# Fitting a minibinder to a Planctomycetaceae tRNA methyltransferase

A surface that mixes arginines, nonpolar side chains and exposed backbone asks a binder to match charge, shape and hydrogen bonding at once. That was the problem posed to a 71-residue minibinder by this site on a tRNA (guanosine(18)-2'-O)-methyltransferase from Planctomycetaceae. Every structure and binding outcome described here was computed, not measured.

Target sequence: MSPQDTRHPPAPQGSSSGPEWLARLQDLLTEDRRRRLDSVLARRTRRLTLVLDDIRQEHNVSAVLRSAEAFGIQDVYVIETDESFQVTAKVAMGSHRWLTLHRFHGPEASPACLQALQAGGYRLAATGPPRDGAISFETLDFDRPLAIALGNERLGLSPAILAAAECCVTIPMQGFVESLNISVAAAILLQQLTSRLRGSPVDWRLTEAERSELLLDWTRKSIPSVDLIEARWRAAEEAR

Starting binder sequence: MDYSKLSREEFLKYLKDMLKIYKKLPTEKNKAYKIVRNDLAFLESFDDADDDDFEQAKKSLKYLNKMLKSE

Structure prediction before any mutation:
């Protein structure tokens, strides 16, 4: 009698960049870029994220995103309630290519963002000046994934974000000033929280599935005209 | 052309000069313009493009120009 059929089901039809194209795309990279991608991915985390609540100044957004990338958090949630204004569209092409931006636009942006954070299991912490009920950010634990909300330069955090936050945290200060520029505050928070997170027993690293997905994404983002290359590869396959 | 001999500044100037030339050509389907435009946009989209970014742009330009000649 014939042996049983051992064929596997065909791979699902996906985007233009499936796993088998990863090897072809990687061959287009320099060896230094390949090593750098692996090194950076090894230290990336999704256990800590930021929420940018209607930040309107491009330089502040750009600086915050640069700090997020530098300290190795992967995800940033961006709320932009004004439909006519999208700061992050202008900055998304820069050094922030390595980040995953979760963008929420329009009048339902805040509830949509909060729903996504809840689905991710994030504990939401609001930032604010030292006052009643604010705790030092140094006391935050990592029992749950942590999302830190940063507010509008003039208006602070929106009522929706304040109402959903589980705590309000501050950066302890010993001088006359009671606030810092939002991008400076973000850098301080990120450096200290990521350092504590990586020194803790918490499993902060990416899963193998997350690493593979990001490696493909970052490989594509390292190749100019990658869409043109993939389109030609796709056309060649269809012509067979 | 051997792009590896060009400094960062020389390569950026080359791309900008070629873009000006290709932009004047009367076709929306100018693949050479598109490749040069994409290389320049890639390098300019980073606040601090590094040596690896420039090497990747040079490799991509050479690769896609070769593919254009095979058409």
């Amino acid at each position: 009698m014939s042996p049983q059929d051992t064929r596997h089901p065909p791979a699902p039809q996906g985007s233009s960049s499936g796993p088998e194209w990863l090897a072809r795309l990687q061959d287009l990279l320099t060896e230094d870029r390949r090593r750098r991608l692996d090194s950076v991915l090894a230290r990336r985390t999704r256990r800590l994220t930021l929420v940018l609540d209607d930040i309107r100044q491009e330089h502040n957004v750009s600086a915050v995103l640069r700090s997020a990338e530098a300290f190795g958090i992967q995800d940033v949630y961006v709320i932009e309630t004004d439909e006519s204004f999208q700061v992050t569209a202008k900055v998304a092409m820069g050094s922030h290519r390595w980040l995953t931006l979760h963008r929420f636009h329009g009048p339902e942006a805040s509830p949509a963002c909060l729903q996504a954070l809840q689905a991710g299991g994030y504990r939401l912490a609001a930032t604010g000046p030292p006052r009643d009920g604010a705790i030092s950010f140094e006391t935050l634990d990592f029992d749950r994934p942590l999302a830190i909300a940063l507010g509008n330069e003039r208006l602070g955090l929106s009522p929706a974000i304040l109402a959903a936050a589980e705590c309000c945290v501050t950066i302890p200060m010993q001088g006359f000033v009671e606030s810092l520029n939002i991008s400076v505050a973000a850098a301080i928070l990120l450096q200290q929280l990521t350092s504590r997170l990586r020194g803790s027993p918490v499993d902060w690293r990416l899963t193998e599935a997350e690493r593979s997905e990001l490696l493909l994404d970052w490989t594509r983002k390292s190749i100019p005209s990658v869409d043109l290359i993939e389109a030609r590869w796709r056309a060649a396959e269809e012509a067979r | 052309m051997d792009y590896s001999k060009l400094s960062r500044e020389e390569f950026l100037k080359y791309l900008k000069d070629m873009l000006k030339i290709y932009k004047k050509l009367p076709t929306e389907k100018n693949k050479a313009y598109k490749i040069v435009r994409n290389d320049l946009a890639f390098l300019e989209s980073f606040d601090d493009a590094d040596d690896d970014d420039f090497e990747q742009a040079k490799k991509s330009l050479k690769y896609l120009n070769k593919m254009l000649k095979s058409e």

The binder faced the target with helix 2, helix 3 and the loop between them. Each trial placed mutations in the current lead, initially the starting binder, and was compared with it.

## Trial 1: F42A

Binder F42, in helix 2, rested against target S222 and P224. With alanine there, predicted binding was far weaker. No reliable bound arrangement emerged, which suggested that the ring had helped seat the helix against the proline.

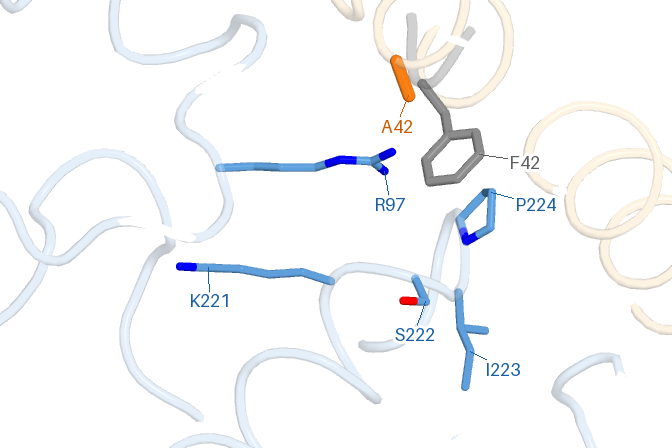
F42A near target S222 and P224, with the old side chain gray, the new one orange and target residues blue. Dashes in these pictures mark polar contacts in a single prediction; the text follows the consensus of the predictions, so the two can differ.

## Trial 2: Q56H/K59F

In helix 3, Q56 hydrogen-bonded to the target backbone at L28 and T30, and K59 did so at L28 and L29. Replacing both was strongly disfavored by the calculation. The complex could not be modelled with confidence. Rigid rings may have been poor substitutes for flexible hydrogen-bond donors, though neither mutation was tested alone.

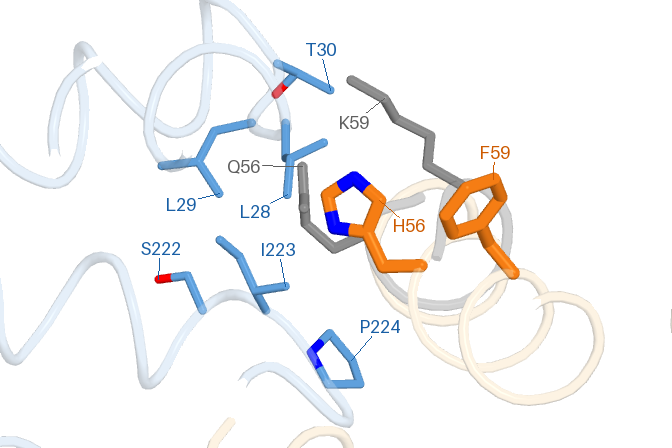
Q56H/K59F beside target L28, L29 and T30.

## Trial 3: F42S

Serine replaced the ring that lay on target S222 and P224. This variant was expected to be a weaker binder. Its placement was uncertain, but as with alanine, a small side chain probably could not cover the same surface.

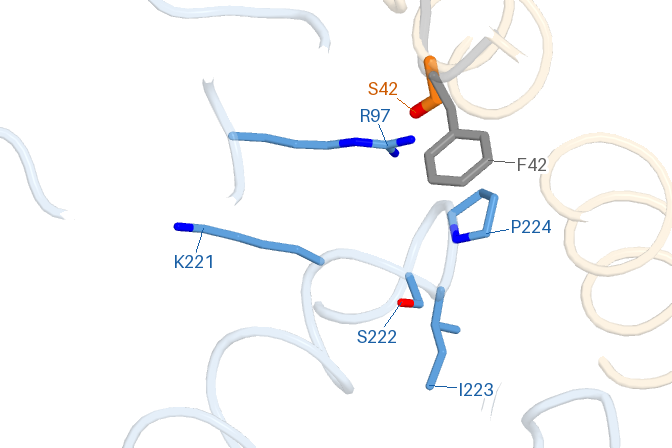
F42S with the target stretch from K221 to P224.

## Trial 4: D52Q/D53R

Binder D52 sat near the like charge of target D32, while D53 formed salt bridges with target R33 and R97. The pair of mutations was expected to reduce affinity sharply. No dependable pose was found. Reversing a charge that faced arginines plausibly outweighed any repulsion relieved at position 52.

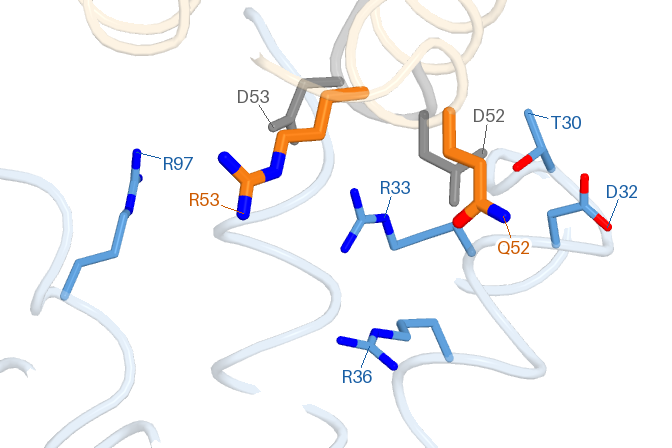
D52Q/D53R among target D32, R33, R36 and R97.

## Trial 5: K34A/Y63F

Binder K34 touched target L228, and Y63 lay against target L28 and I229 while hydrogen-bonding to W233. Predicted binding was about the same, and the current lead stayed. A34 had no lasting contact, F63 leaned on target R232, and D52 gained a salt bridge to target R33. Gains and losses may have cancelled.

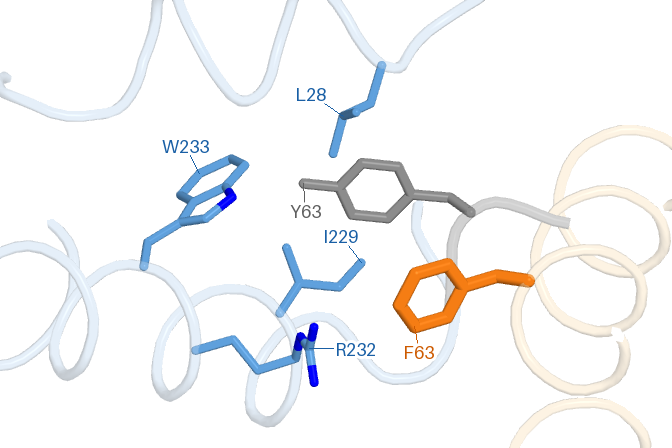
Y63F amid target L28, I229, R232 and W233.

## Trial 6: F42Y/S45R

F42 covered target S222 and P224, and the backbone of S45 hydrogen-bonded to that of target G94. The mutations were expected to enhance affinity, and this variant became the current lead.

Y42 preserved the ring contacts and added a hydrogen bond to the backbone of target S222, while R45 lay against target M93. Adding a hydroxyl without sacrificing the ring could explain the gain, but the effects of the two mutations were not separated.

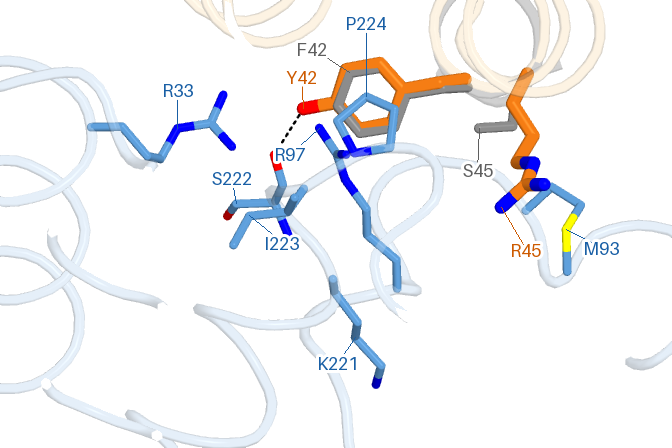
F42Y/S45R with target M93, R97, S222 and P224.

## Trial 7: L64H

L64, in helix 3, made a nonpolar contact with target I229. Histidine left predicted binding essentially unchanged and was not kept. It touched target S225 as well as I229, suggesting room for a more polar side chain.

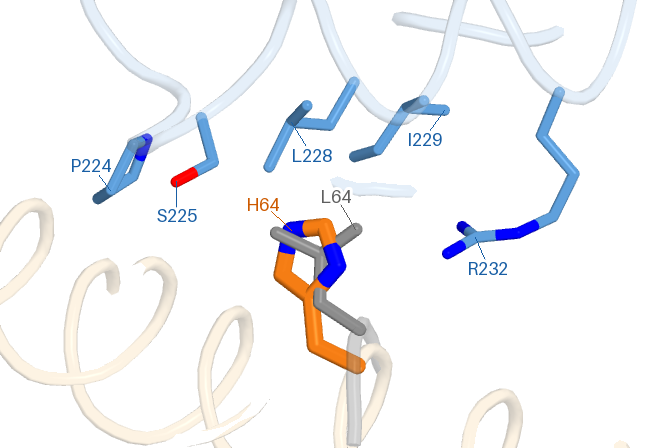
L64H near target P224, S225 and I229.

## Trial 8: F46D/E71D

Loop residue F46 lay against target G94 and R97, and the terminal E71 paired with target R232. The calculation showed no clear preference, so the current lead stood. D46 still touched G94, and D71 retained the salt bridge. The ring at position 46 seemed dispensable, at least when an acid replaced it.

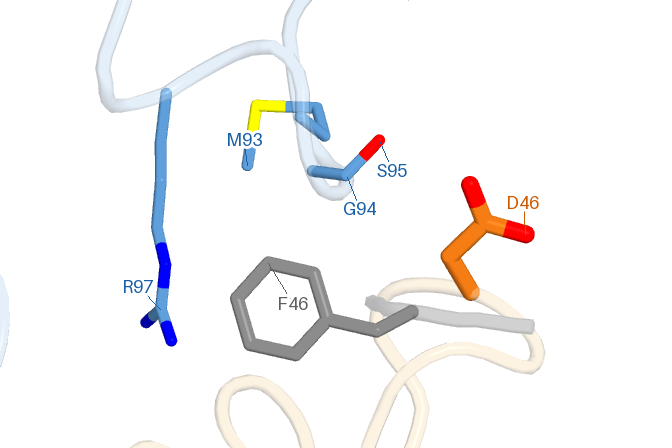
F46D beside target G94, S95 and R97.

## Trial 9: N38D

In helix 2, N38 hydrogen-bonded to target S225. Its acidic counterpart was disfavored by the calculation. D38 kept the hydrogen bond and also nestled against S225, so the contacts did not explain the loss.

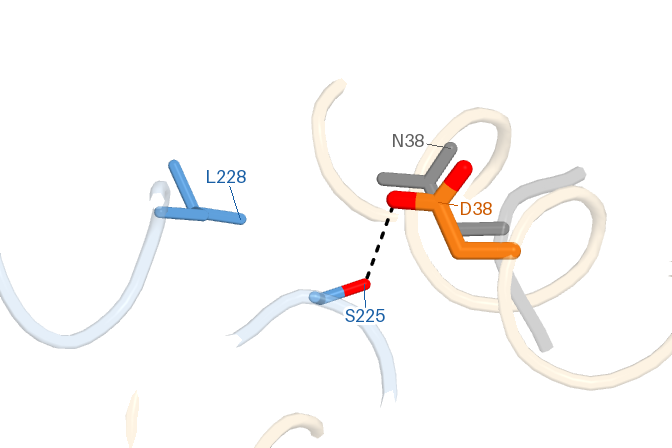
N38D with target S225 and L228.

## Trial 10: F46Q/D52W

F46 touched target G94 and R97. In the current lead, D52 hydrogen-bonded to target T30 and formed salt bridges with R33 and R36. The double mutant was expected to be a much weaker binder, and it could not be placed reliably. Since position 46 had tolerated aspartate, exchanging the acid at 52 for a bulky indole was the likelier cause.

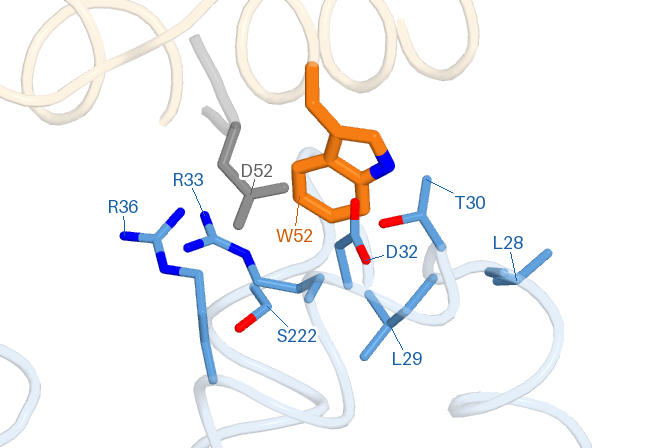
D52W near target T30, R33 and R36.

## Trial 11: S60T/Y63R

S60 hydrogen-bonded to the backbone of target P224, and Y63 engaged target L28, I229 and W233. These mutations were expected to reduce affinity. T60 touched P224 without the hydrogen bond, and R63 only grazed L28 and I229. A charged group probably suited that nonpolar patch poorly, though either loss could have mattered.

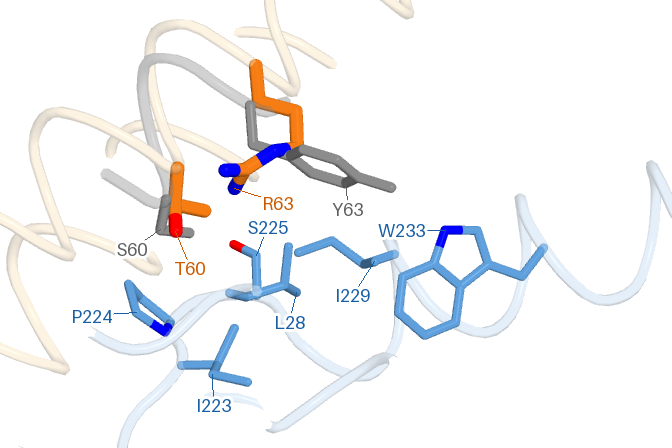
S60T/Y63R with target L28, P224, I229 and W233.

## Trial 12: F46L/A57L

F46 met target G94 and R97, while A57 scarcely reached target P224. With leucine at both positions, predicted binding was much weaker. L46 stayed on R97 and L57 pressed against P224, but binder Y42 lost hold of target S222, and N38 lost its hydrogen bond to target S225. Extra bulk at 57 may have displaced helix 2.

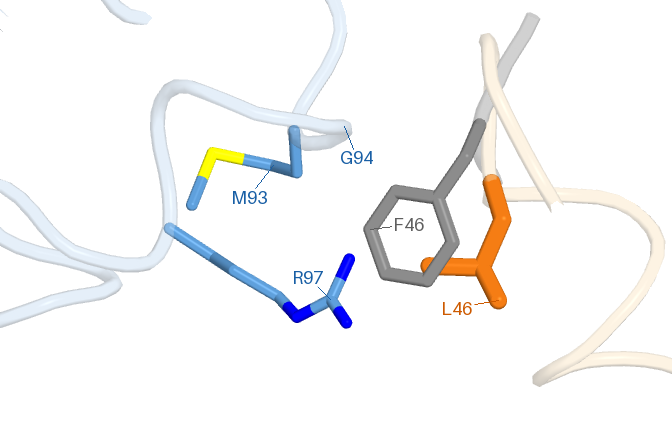
F46L beside target M93, G94 and R97.

## Trial 13: D53Y

D53 paired with target R33 and R97. Tyrosine in its place was heavily disfavored by the calculation, and no trustworthy complex resulted. This single mutation supported what trial 4 had suggested: these arginines probably needed a compact, negatively charged partner.

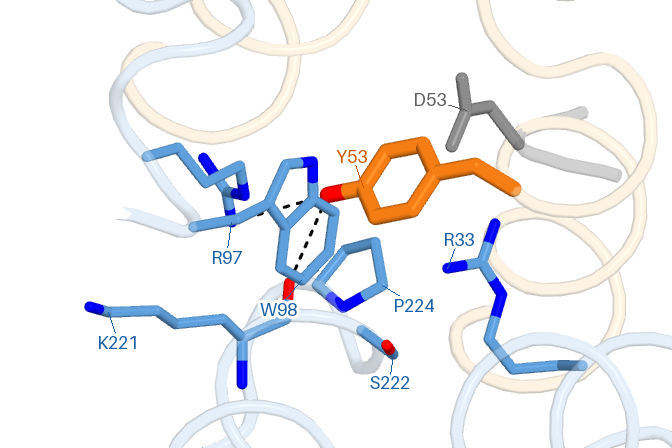
D53Y with target R33, R97 and W98.

## Trial 14: D39T/L64H

Binder D39 only brushed target P224, and L64 rested on target I229. This variant was expected to be a stronger binder and became the current lead.

T39 remained a marginal contact, whereas H64 touched target S225 and I229 and hydrogen-bonded to the backbone of P224. Binder I35 also met target L228, although D53 lost its salt bridge to target R97. Because L64H alone had been neutral, D39T appeared to matter, by itself or together with histidine. Removing its charge perhaps let the helices settle differently.

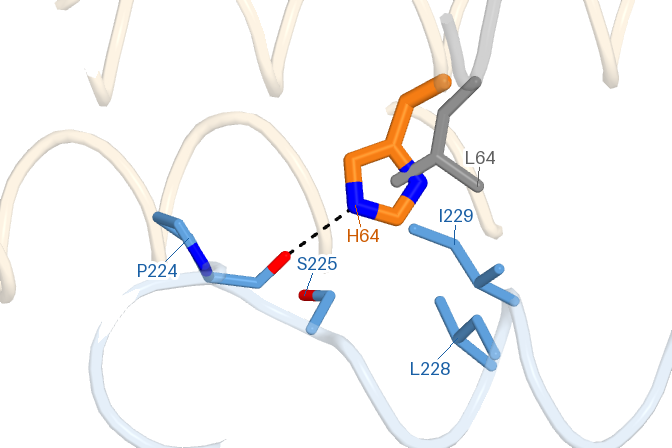
L64H among target P224, S225, L228 and I229.

## Trial 15: D47E

Loop residue D47 formed a salt bridge with target R66. Lengthening the acid was expected to leave affinity much as it was, and the mutation was not carried forward. E47 made the same bridge, suggesting that extra reach offered little.

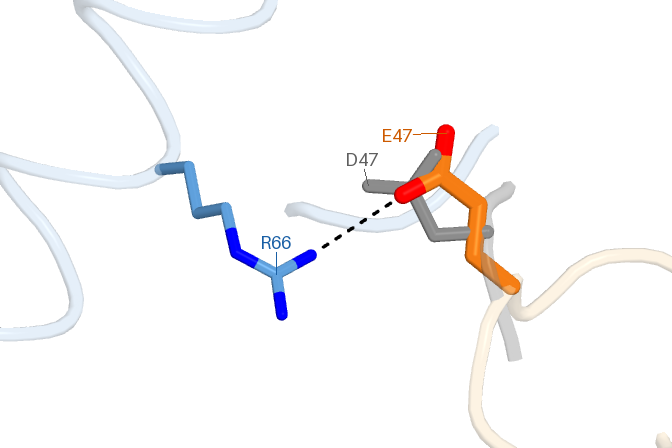
D47E and target R66.

## Trial 16: N38D

N38 still hydrogen-bonded to target S225, now in a binder carrying T39 and H64. Aspartate was favored by the calculation and joined the current lead.

D38 held the hydrogen bond and lay against S225, despite the nearby negative charge of target D227. Binder K34 gained contact with target L228, and D53 recovered its bridge to target R97. The contrast with trial 9 showed how much context could matter: with the neighboring D39 gone, an acid at 38 may have faced less repulsion within its own helix.

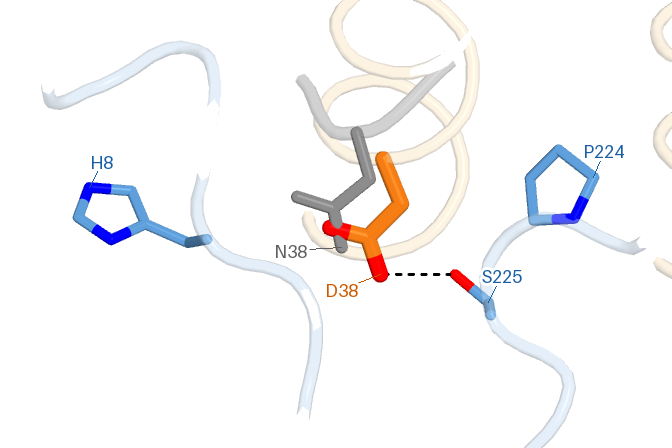
N38D near target H8, P224 and S225.

## Trial 17: R45W

Binder R45 touched target G94, close to the like charge of target R97. With tryptophan, predicted binding was comparable, and the current lead was retained. W45 lay on target M93, while binder D52 came near target D32. One repulsion may simply have been traded for another.

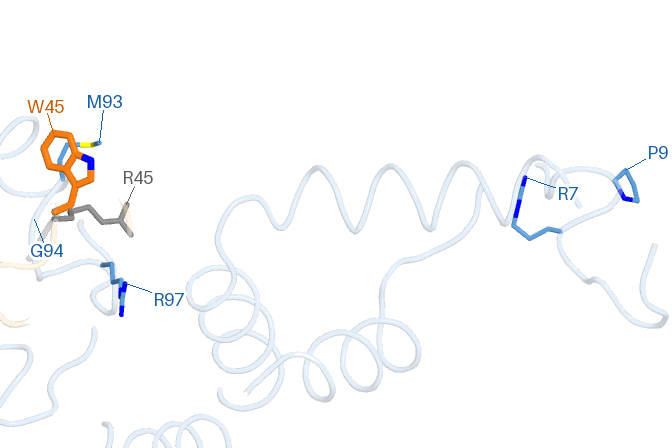
R45W with target M93, G94 and R97.

## Trial 18: D38T/Y63M

D38 hydrogen-bonded to target S225, and Y63 spanned target L28, I229 and W233. Mutating both was expected to reduce affinity greatly. T38 kept the hydrogen bond, but M63 reached only L28. Loss of the aromatic ring was a plausible cause, although D38T could have contributed.

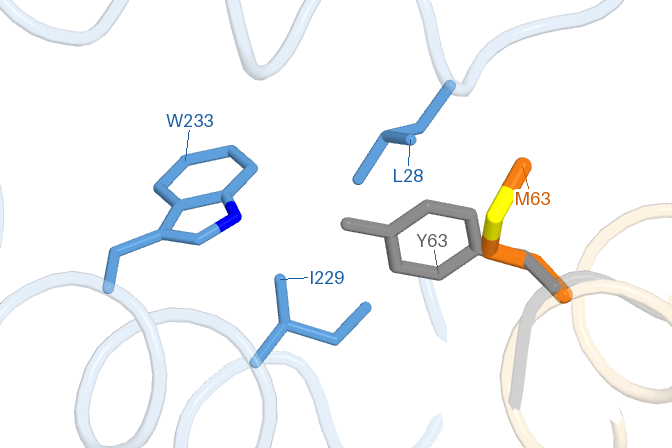
Y63M beside target L28, I229 and W233.

## The resulting design: N38D/D39T/F42Y/S45R/L64H

The best design overall came from trial 16, and its predicted binding was far stronger than that of the starting binder.

Final sequence: MDYSKLSREEFLKYLKDMLKIYKKLPTEKNKAYKIVRDTLAYLERFDDADDDDFEQAKKSLKYHNKMLKSE

In its confidently modelled interface, Y42 rested on target S222 and P224 but now hydrogen-bonded to target R33. Binder K34 formed a salt bridge with target D227, possibly easing the approach of binder D38.

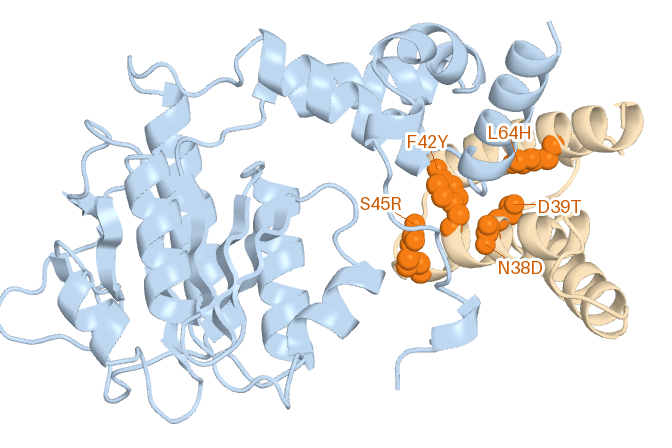
The whole final complex, with the target pale blue, the binder pale orange and side chains that differ from the start as orange spheres.

## What this target wants from a binder

The predictions favored an aromatic ring at binder position 42, against target S222 and P224, and an acid at 53, facing target R33 and R97. Single mutations supported both. Paired mutations gave less direct support for an acid at 52 near target R33 and R36, flexible hydrogen-bond donors at 56 and 59 along the backbone around target L28, and an aromatic ring at 63.

Near target S225, the calculation favored threonine at 39 combined with histidine at 64, and aspartate at 38 only once those were present. Positions 45, 47 and 71 accepted the alternatives tried.

Predicted binding suffered with small residues at 42, and in variants that removed the acids at 52 or 53, put rings at 56 and 59, enlarged 57 or gave up the ring at 63. Overall, the predictions favored keeping acids against the target's arginines and rings against its nonpolar surface, while adding hydrogen bonds to its exposed backbone.